Mutating a minibinder against SgcB

The target is SgcB, a putative phosphotransferase enzyme IIB component from Escherichia coli.

Target sequence: MKKILVACGTGMSTSTMIAHKLQEFLTEQGISATTAQCCLNEIPLNCNGMDLIVTSMRTNSDYGIPTLNGAALLTGINDDALKQQIKALLTQ

Starting binder sequence: SKRLLRASIRELRRALRAAQRDPDSKEVYRMLKRVLRKQARLIARNKAAFDDPKNRELSDEINDLIVKLHAYVDAYRARQRAAANN

The predicted pose of the binder on its target:
């Protein structure tokens, strides 16, 4: 069971959209995963034990856990490439 | 085509300028939600154009603009929540 933290600016609607798209894809790929959601400033409090962090925007912070900009899941622009990158990280 | 992506950029830039000028306007907030929904439909219907490597520079700008508009929407909602809790 992989654990993924989805983080966005200040609202939960963006992270919910990303988490839904992500879970749909991972289920389709047969990857067992759960998602949790938080605001970007709450990542340090919520990231322990997570296998991956997916953010709604670029971040320069190092949380000690693989972190990806999930904007493509939000916009739909080049989202196939992001999905393949996520799959590769979770199946290493 | 590039014309479609450039039209998208013009609309997104106008929306961002409106949000910057009047960040507390509920009418601007509602307009941003409409613009974001319109852009999502446009991208979905024209995905080949938006994902085309020839258009990468334009599609990267569109991606950046959409992320900025979502950040404004999220910030507006957060301010409304904070105001309601006072």
């Amino acid at each position: 069971m992989k654990k993924i933290l989805v983080a966005c600016g200040t609202g939960m609607s963006t992270s919910t959209m990303i988490a839904h798209k992500l879970q749909e894809f991972l289920t389709e790929q047969g990857i067992s995963a759960t998602t949790a959601q938080c605001c970007l400033n709450e990542i340090p409090l919520n990231c322990n034990g997570m296998d991956l962090i997916v953010t709604s925007m670029r971040t320069n912070s190092d949380y000690g856990i693989p972190t990806l900009n999930g904007a493509a899941l939000l916009t739909g622009i080049n989202d196939d490439a992001l999905k393949q990158q996520i799959k590769a990280l979770l199946t290493q | 085509s590039k014309r479609l992506l450039r039209a998208s950029i013009r609309e997104l830039r106008r929306a961002l300028r409106a949000a910057q000028r009047d960040p507390d306007s509920k009418e601007v907030y509602r307009m941003l939600k409409r613009v974001l929904r319109k852009q999502a439909r446009l991208i979905a219907r024209n995905k080949a154009a938006f994902d085309d490597p020839k258009n990468r520079e334009l599609s990267d700008e569109i991606n950046d603009l959409i992320v900025k508009l979502h950040a404004y929407v999220d910030a507006y909602r957060a301010r409304q929540r904070a105001a309601a809790n006072n």

Every structure and every effect on binding described here comes from a computer prediction of the interface, not from a measurement.

Q: The binder's Phe50, in helix 2, rests against the target's Ile77, and its Ile66, in helix 3, against the target's Thr75. What do Phe50→Ile and Ile66→Asn do together?

A: The variant is level with the start in silico, so the start remains the running best. Ile50 still meets target Ile77, Asn66 only grazes target Thr75, and binder Lys47 loses a hydrogen bond to the backbone of target Gly76. An aromatic ring appears unnecessary at position 50.

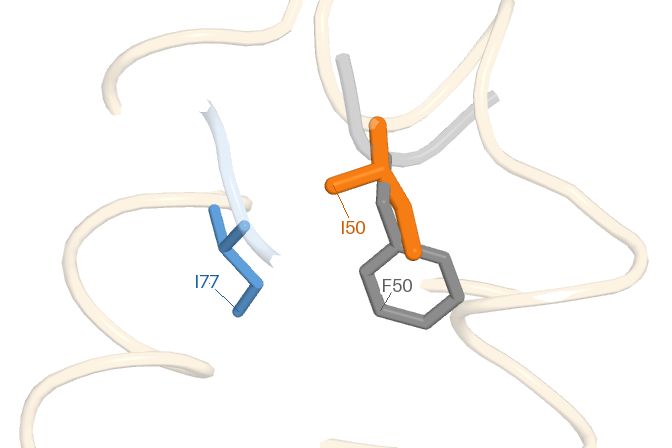
Phe50→Ile beside target Ile77, with the old side chain in gray, the new one in orange and the target in blue. In every panel, a dashed line is a polar contact in that particular model; the text goes by what most predictions agree on, which may be fewer bonds.

Q: Binder Lys47, in helix 2, pairs that Gly76 hydrogen bond with a salt bridge to target Asp79. How does Lys47→Asp fare?

A: It is disfavored by the calculation and dropped. Asp47 makes no lasting contact with the target. A short, negative side chain can neither donate the hydrogen bond nor pair with another aspartate, which probably explains the loss.

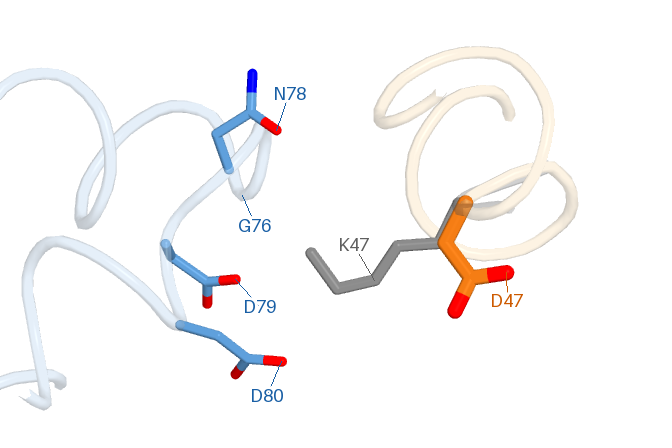
Lys47→Asp with target Gly76, Asn78, Asp79 and Asp80.

Q: Binder Ala75, in helix 3, has no regular partner on the target. What follows from Ala75→Glu?

A: This variant slightly outperforms the start in silico and becomes the running best. Glu75 just reaches Thr10 in a target loop. A longer polar side chain may suit that hydroxyl-bearing neighbor, but so faint a contact is a thin explanation.

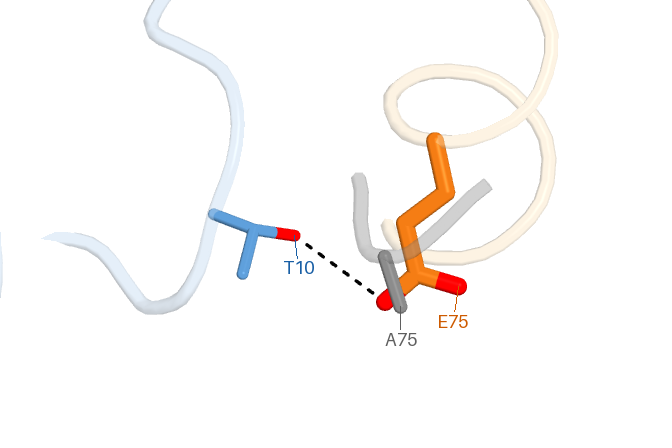
Ala75→Glu near target Thr10.

Q: Neither Gln39 in binder helix 2 nor Ala83 in helix 3 engages the target. What is the effect of Gln39→Tyr with Ala83→Lys?

A: Predicted binding is essentially unchanged, and neither mutation is kept. The new side chains also stay clear of the target, presumably leaving the added ring and charge nothing to act on.

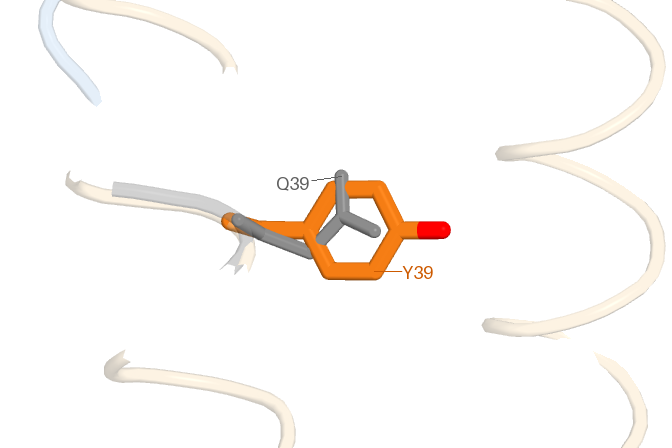
Gln39→Tyr, with no target residue close enough to draw.

Q: Binder Ile43, in helix 2, lies against target Ile77. Binder Asn63, in helix 3, touches target Ile77 and Thr75 and hydrogen-bonds to the latter. What happens with Ile43→Leu and Asn63→Tyr?

A: The variant is expected to be a far weaker binder and is discarded. The prediction cannot place it reliably on the target, so no new contacts can be read. A bulky tyrosine might crowd the interface, or leucine's different branching might fit poorly, but the two effects cannot be separated.

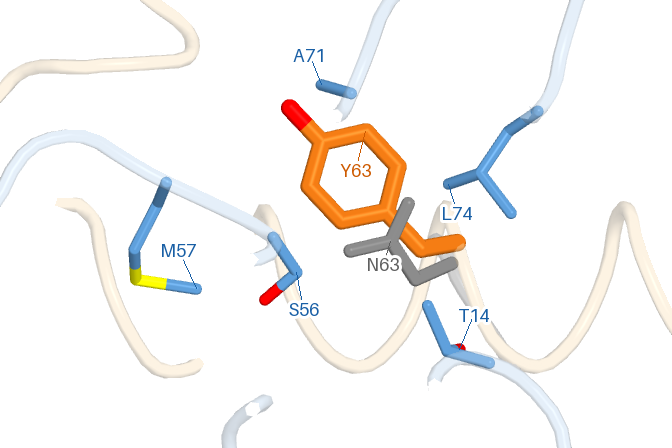
Asn63→Tyr, with the old binder laid onto the new pose, near target Thr14, Ser56, Met57, Ala71 and Leu74.

Q: Binder Arg81, near the end of helix 3, holds no steady contact with the target. How does Arg81→Ala compare with the running best?

A: The calculation rates them about equally, and Arg81 stays. Alanine makes no contact either, suggesting that this position contributes little. Elsewhere, binder Asp60 gains a salt bridge to target Arg58 while binder Val67 parts from target Met57.

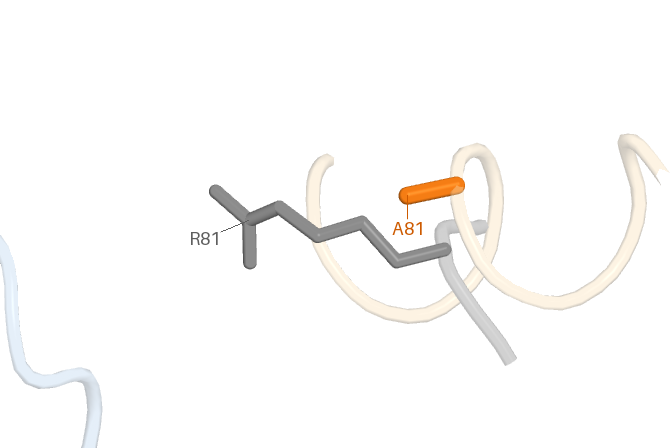
Arg81→Ala, with no target residue within drawing range.

Q: Binder Glu75 lightly brushes target Thr10. What does Glu75→Tyr do?

A: It makes no appreciable difference in silico, so glutamate is retained. Tyr75 has no persistent contact with the target. Since the touch on Thr10 can go without evident cost, the contacts do not really explain the small earlier gain here.

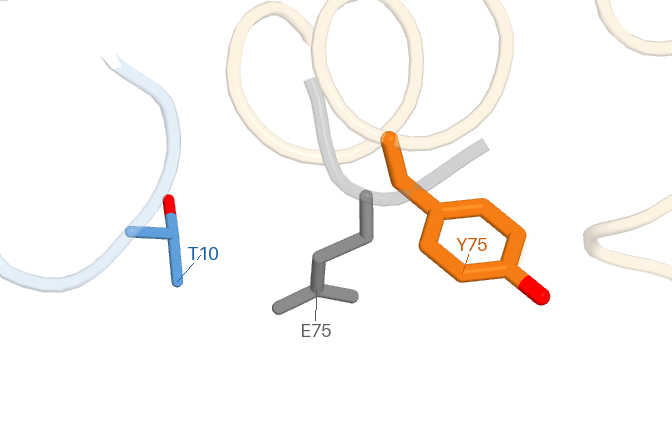
Glu75→Tyr near target Thr10.

Q: Binder Asp51, in helix 2, sits against target Asn78 and hydrogen-bonds to its backbone, close to the like charge of target Asp79. Binder Arg56, in helix 3, skims the same asparagine. What comes of Asp51→Val with Arg56→Tyr?

A: The pair is strongly disfavored by the calculation and is not kept. Both new residues merely graze Asn78, and although some contacts form elsewhere, binder Lys47 loses its salt bridge and binder Ile62 leaves target Ile77. Valine's side chain cannot hydrogen-bond, a plausible cause, though Tyr56 may share the blame.

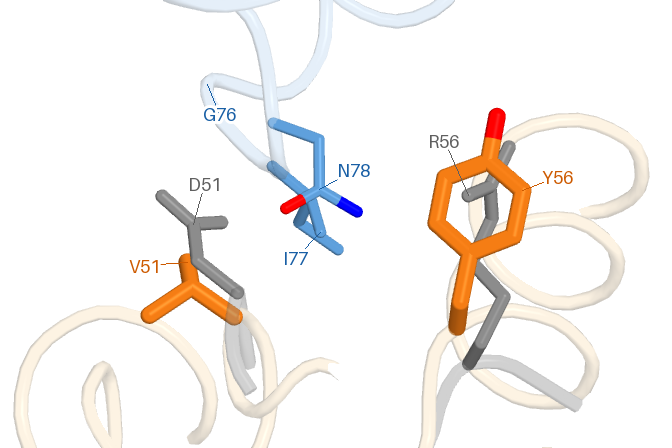
Asp51→Val and Arg56→Tyr with target Gly76, Ile77 and Asn78.

Q: In the running best, Asp51 bonds to the backbone of target Asn78 and Glu75 just reaches target Thr10. How do Asp51→Tyr and Glu75→His fare?

A: They underperform by a wide margin in silico and are dropped. No dependable bound arrangement emerges. Because position 75 has already tolerated an aromatic residue, the large ring at 51 is the likelier cause, although it is not tested alone.

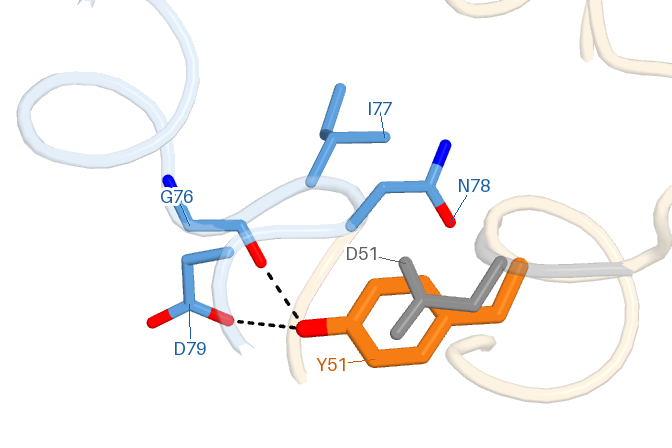
Asp51→Tyr with target Gly76, Ile77, Asn78 and Asp79.

Q: Binder Ile66 leans on target Thr75. What is the result of Ile66→Leu?

A: Expected binding is about the same, and the running best stands. Leu66 keeps the contact with Thr75, while farther along the helix binder Asp74 picks up a hydrogen bond to target Thr10. The position seems to accept either branching pattern in a nonpolar side chain of this size.

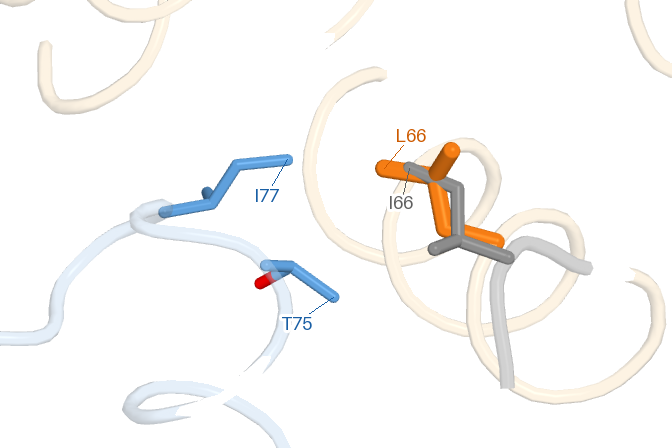
Ile66→Leu beside target Thr75 and Ile77.

Q: Binder Asn63 hydrogen-bonds to target Thr75 and touches target Ile77, whereas binder Tyr72, also in helix 3, has no steady partner. What do Asn63→Ser and Tyr72→Arg do?

A: The calculation shows no clear preference, and neither is carried forward. Ser63 only brushes Thr75 and Ile77, without the hydrogen bond, and Arg72 stays off the target. This suggests that asparagine contributes little at 63, unless the second mutation masks a loss.

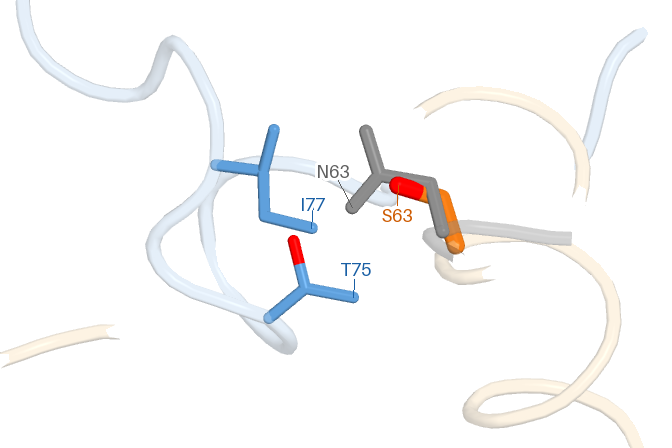
Asn63→Ser beside target Thr75 and Ile77.

Q: Binder Arg56 makes glancing contact with target Asn78. What about Arg56→Lys?

A: The variant roughly ties in silico, so arginine remains. Lys56 preserves the positive charge but gives up the contact, which was probably too slight to matter.

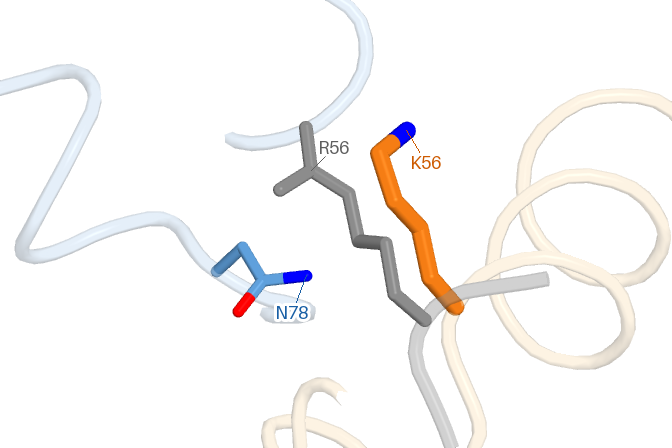
Arg56→Lys near target Asn78.

Q: Binder Asp51 holds the backbone of target Asn78 next to target Asp79, and binder Glu75 skims target Thr10. What happens with Asp51→Ser and Glu75→Ser?

A: This variant is expected to be a weaker binder and is set aside. Ser51 keeps the hydrogen bond and removes the like-charge pairing, and Ser75 still skims Thr10, so the local contacts do not explain the result. The cost may be indirect, since binder Lys47 and Asp74 lose their hydrogen bonds to the backbones of target Gly76 and Thr14, respectively.

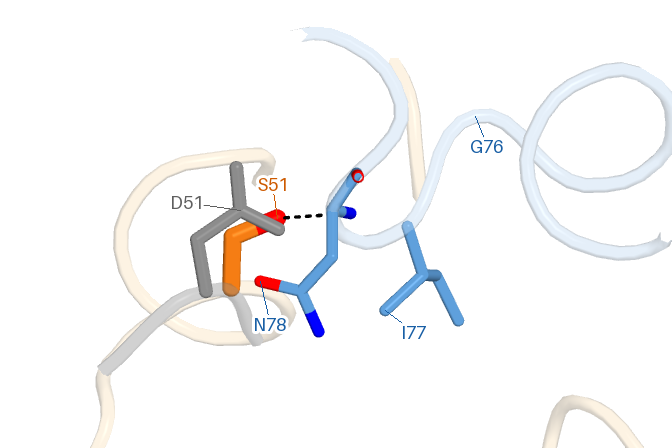
Asp51→Ser with target Gly76, Ile77 and Asn78.

Q: Binder Ile43 makes a nonpolar contact with target Ile77. How does Ile43→Glu fare?

A: It is heavily disfavored by the calculation, and isoleucine stays. Glu43 still lies against Ile77, while binder Asp51 sits less closely on target Asn78. Pressing a charged group against a hydrophobic side chain probably costs it water without offering a polar partner in return. A contact can persist even when its chemistry is unsuitable.

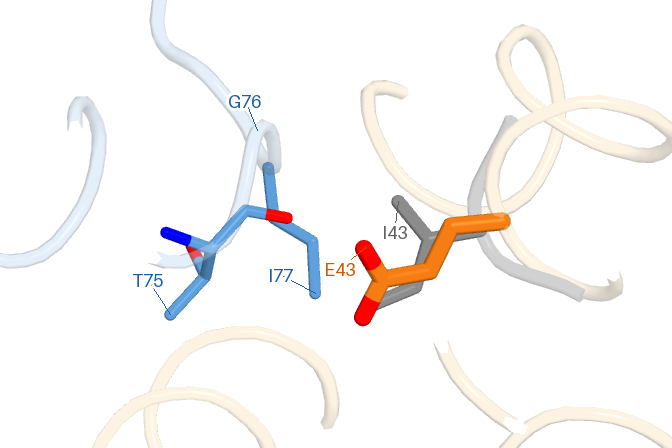
Ile43→Glu with target Thr75, Gly76 and Ile77.

Q: Binder Asn63 contacts target Thr75 and Ile77, with a hydrogen bond to the threonine. What does Asn63→Gln do?

A: It outperforms the running best in silico and takes its place. Gln63 keeps the contact and hydrogen bond with Thr75, settles against target Ala71 in place of Ile77, and bonds to the backbone of target Ala72. Binder Arg77 also gains a hydrogen bond to target Ser13. The extra methylene likely lets the amide reach a backbone group beyond the range of asparagine or serine.

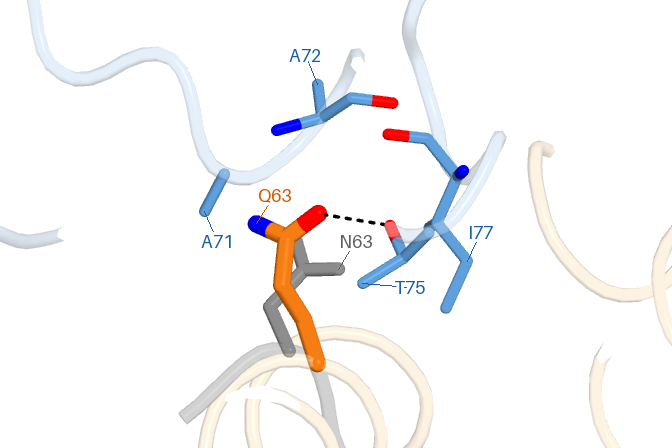
Asn63→Gln with target Ala71, Ala72, Thr75 and Ile77.

Q: In binder helix 3, His70 rests on target Met17 and Leu74, and Ala71 grazes target Thr10. What follows from His70→Met with Ala71→Glu?

A: The pair is slightly favored by the calculation, and both join the running best. Met70 lies against target Thr14 and Leu74, Glu71 reaches target Met57, and binder Val67 meets the target's Ala71. Binder Asp74 shifts its hydrogen bonding from target Thr14 to Ser13, whose bond to binder Arg77 is lost. Flexible methionine and the longer glutamate may cover this surface better, but neither can be credited alone.

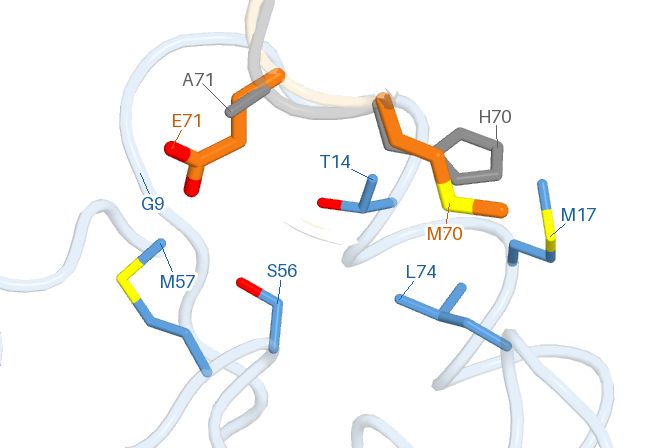
His70→Met and Ala71→Glu with target Gly9, Thr14, Met17, Ser56, Met57 and Leu74.

Q: Binder Asp74, in helix 3, now touches target Gly11 and Ser13 and hydrogen-bonds to the serine. What is the effect of Asp74→Leu?

A: Predicted binding hardly moves, and aspartate is retained. Leu74 sits against target Ser13 and Thr14 without the hydrogen bond. Binder Met70 gains contact with target Met17, while binder Val67 and Glu71 leave target Met57. The gains and losses may roughly cancel.

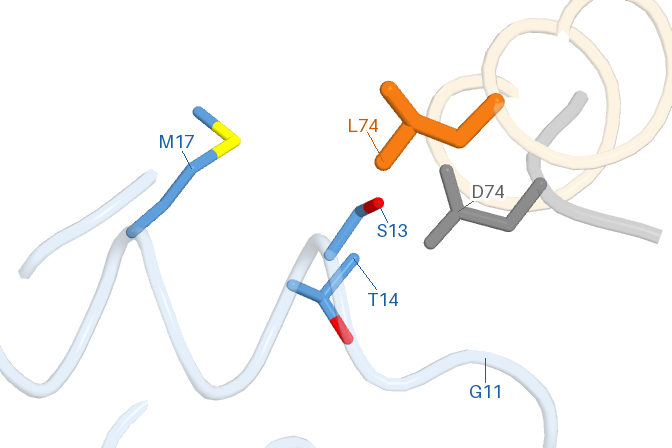
Asp74→Leu with target Gly11, Ser13, Thr14 and Met17.

Q: Binder Lys47 still bonds to the backbone of target Gly76 and pairs with target Asp79. How does Lys47→Trp fare?

A: It is expected to be a much weaker binder and is rejected. Its placement on the target is too uncertain to assign contacts. Like aspartate, tryptophan removes the positive charge that complements Asp79, and its bulk may add a further penalty.

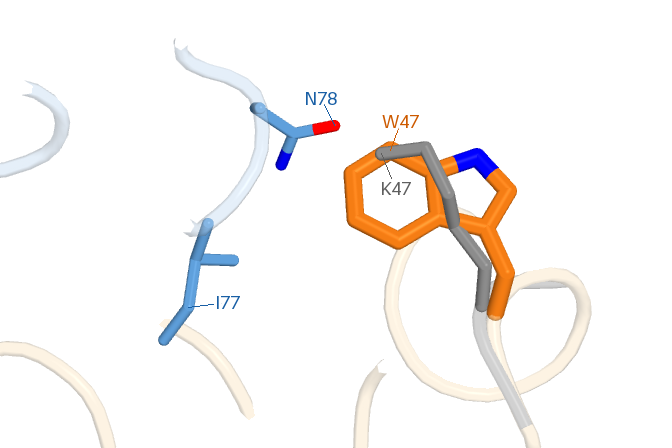
Lys47→Trp, with the old binder laid onto the new pose, near target Ile77 and Asn78.

The overall best design carries Asn63→Gln, His70→Met, Ala71→Glu and Ala75→Glu. It far outperforms the start in silico, and its interface is predicted with confidence. In that model, binder Glu75 hydrogen-bonds to target Thr10, and binder Asp64 forms a salt bridge with target Arg58.

Final binder sequence: SKRLLRASIRELRRALRAAQRDPDSKEVYRMLKRVLRKQARLIARNKAAFDDPKNRELSDEIQDLIVKLMEYVDEYRARQRAAANN

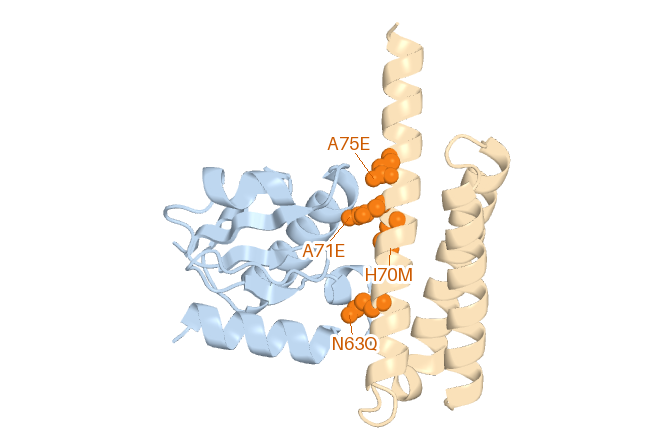
The whole final complex, with the target in pale blue, the binder in pale orange and the side chains that differ from the start as orange spheres.

The predictions favor a binder whose helix 2 closely complements the target stretch from Gly76 to Asp79. Nonpolar side chains at binder positions 43 and 50, joined by 62 from helix 3, surround target Ile77. Lysine at 47 supplies a backbone hydrogen bond and a positive charge for target Asp79. Aspartate is the preferred choice at 51 despite the nearby like charge, though every replacement there comes with a second mutation.

Along binder helix 3, the predictions favor glutamine at 63, long enough to link target Thr75 with the backbone of target Ala72. Smaller gains come with Met70 and Glu71 together, and with Glu75. Binder positions 66 and 74 tolerate leucine, and the mutations at 39, 72, 81 and 83, off the interface, show no benefit. The changes to avoid, by these calculations, are a negative charge at 43, an acidic or bulky aromatic residue at 47 and, less certainly, the loss of Asp51 or a large ring at 63.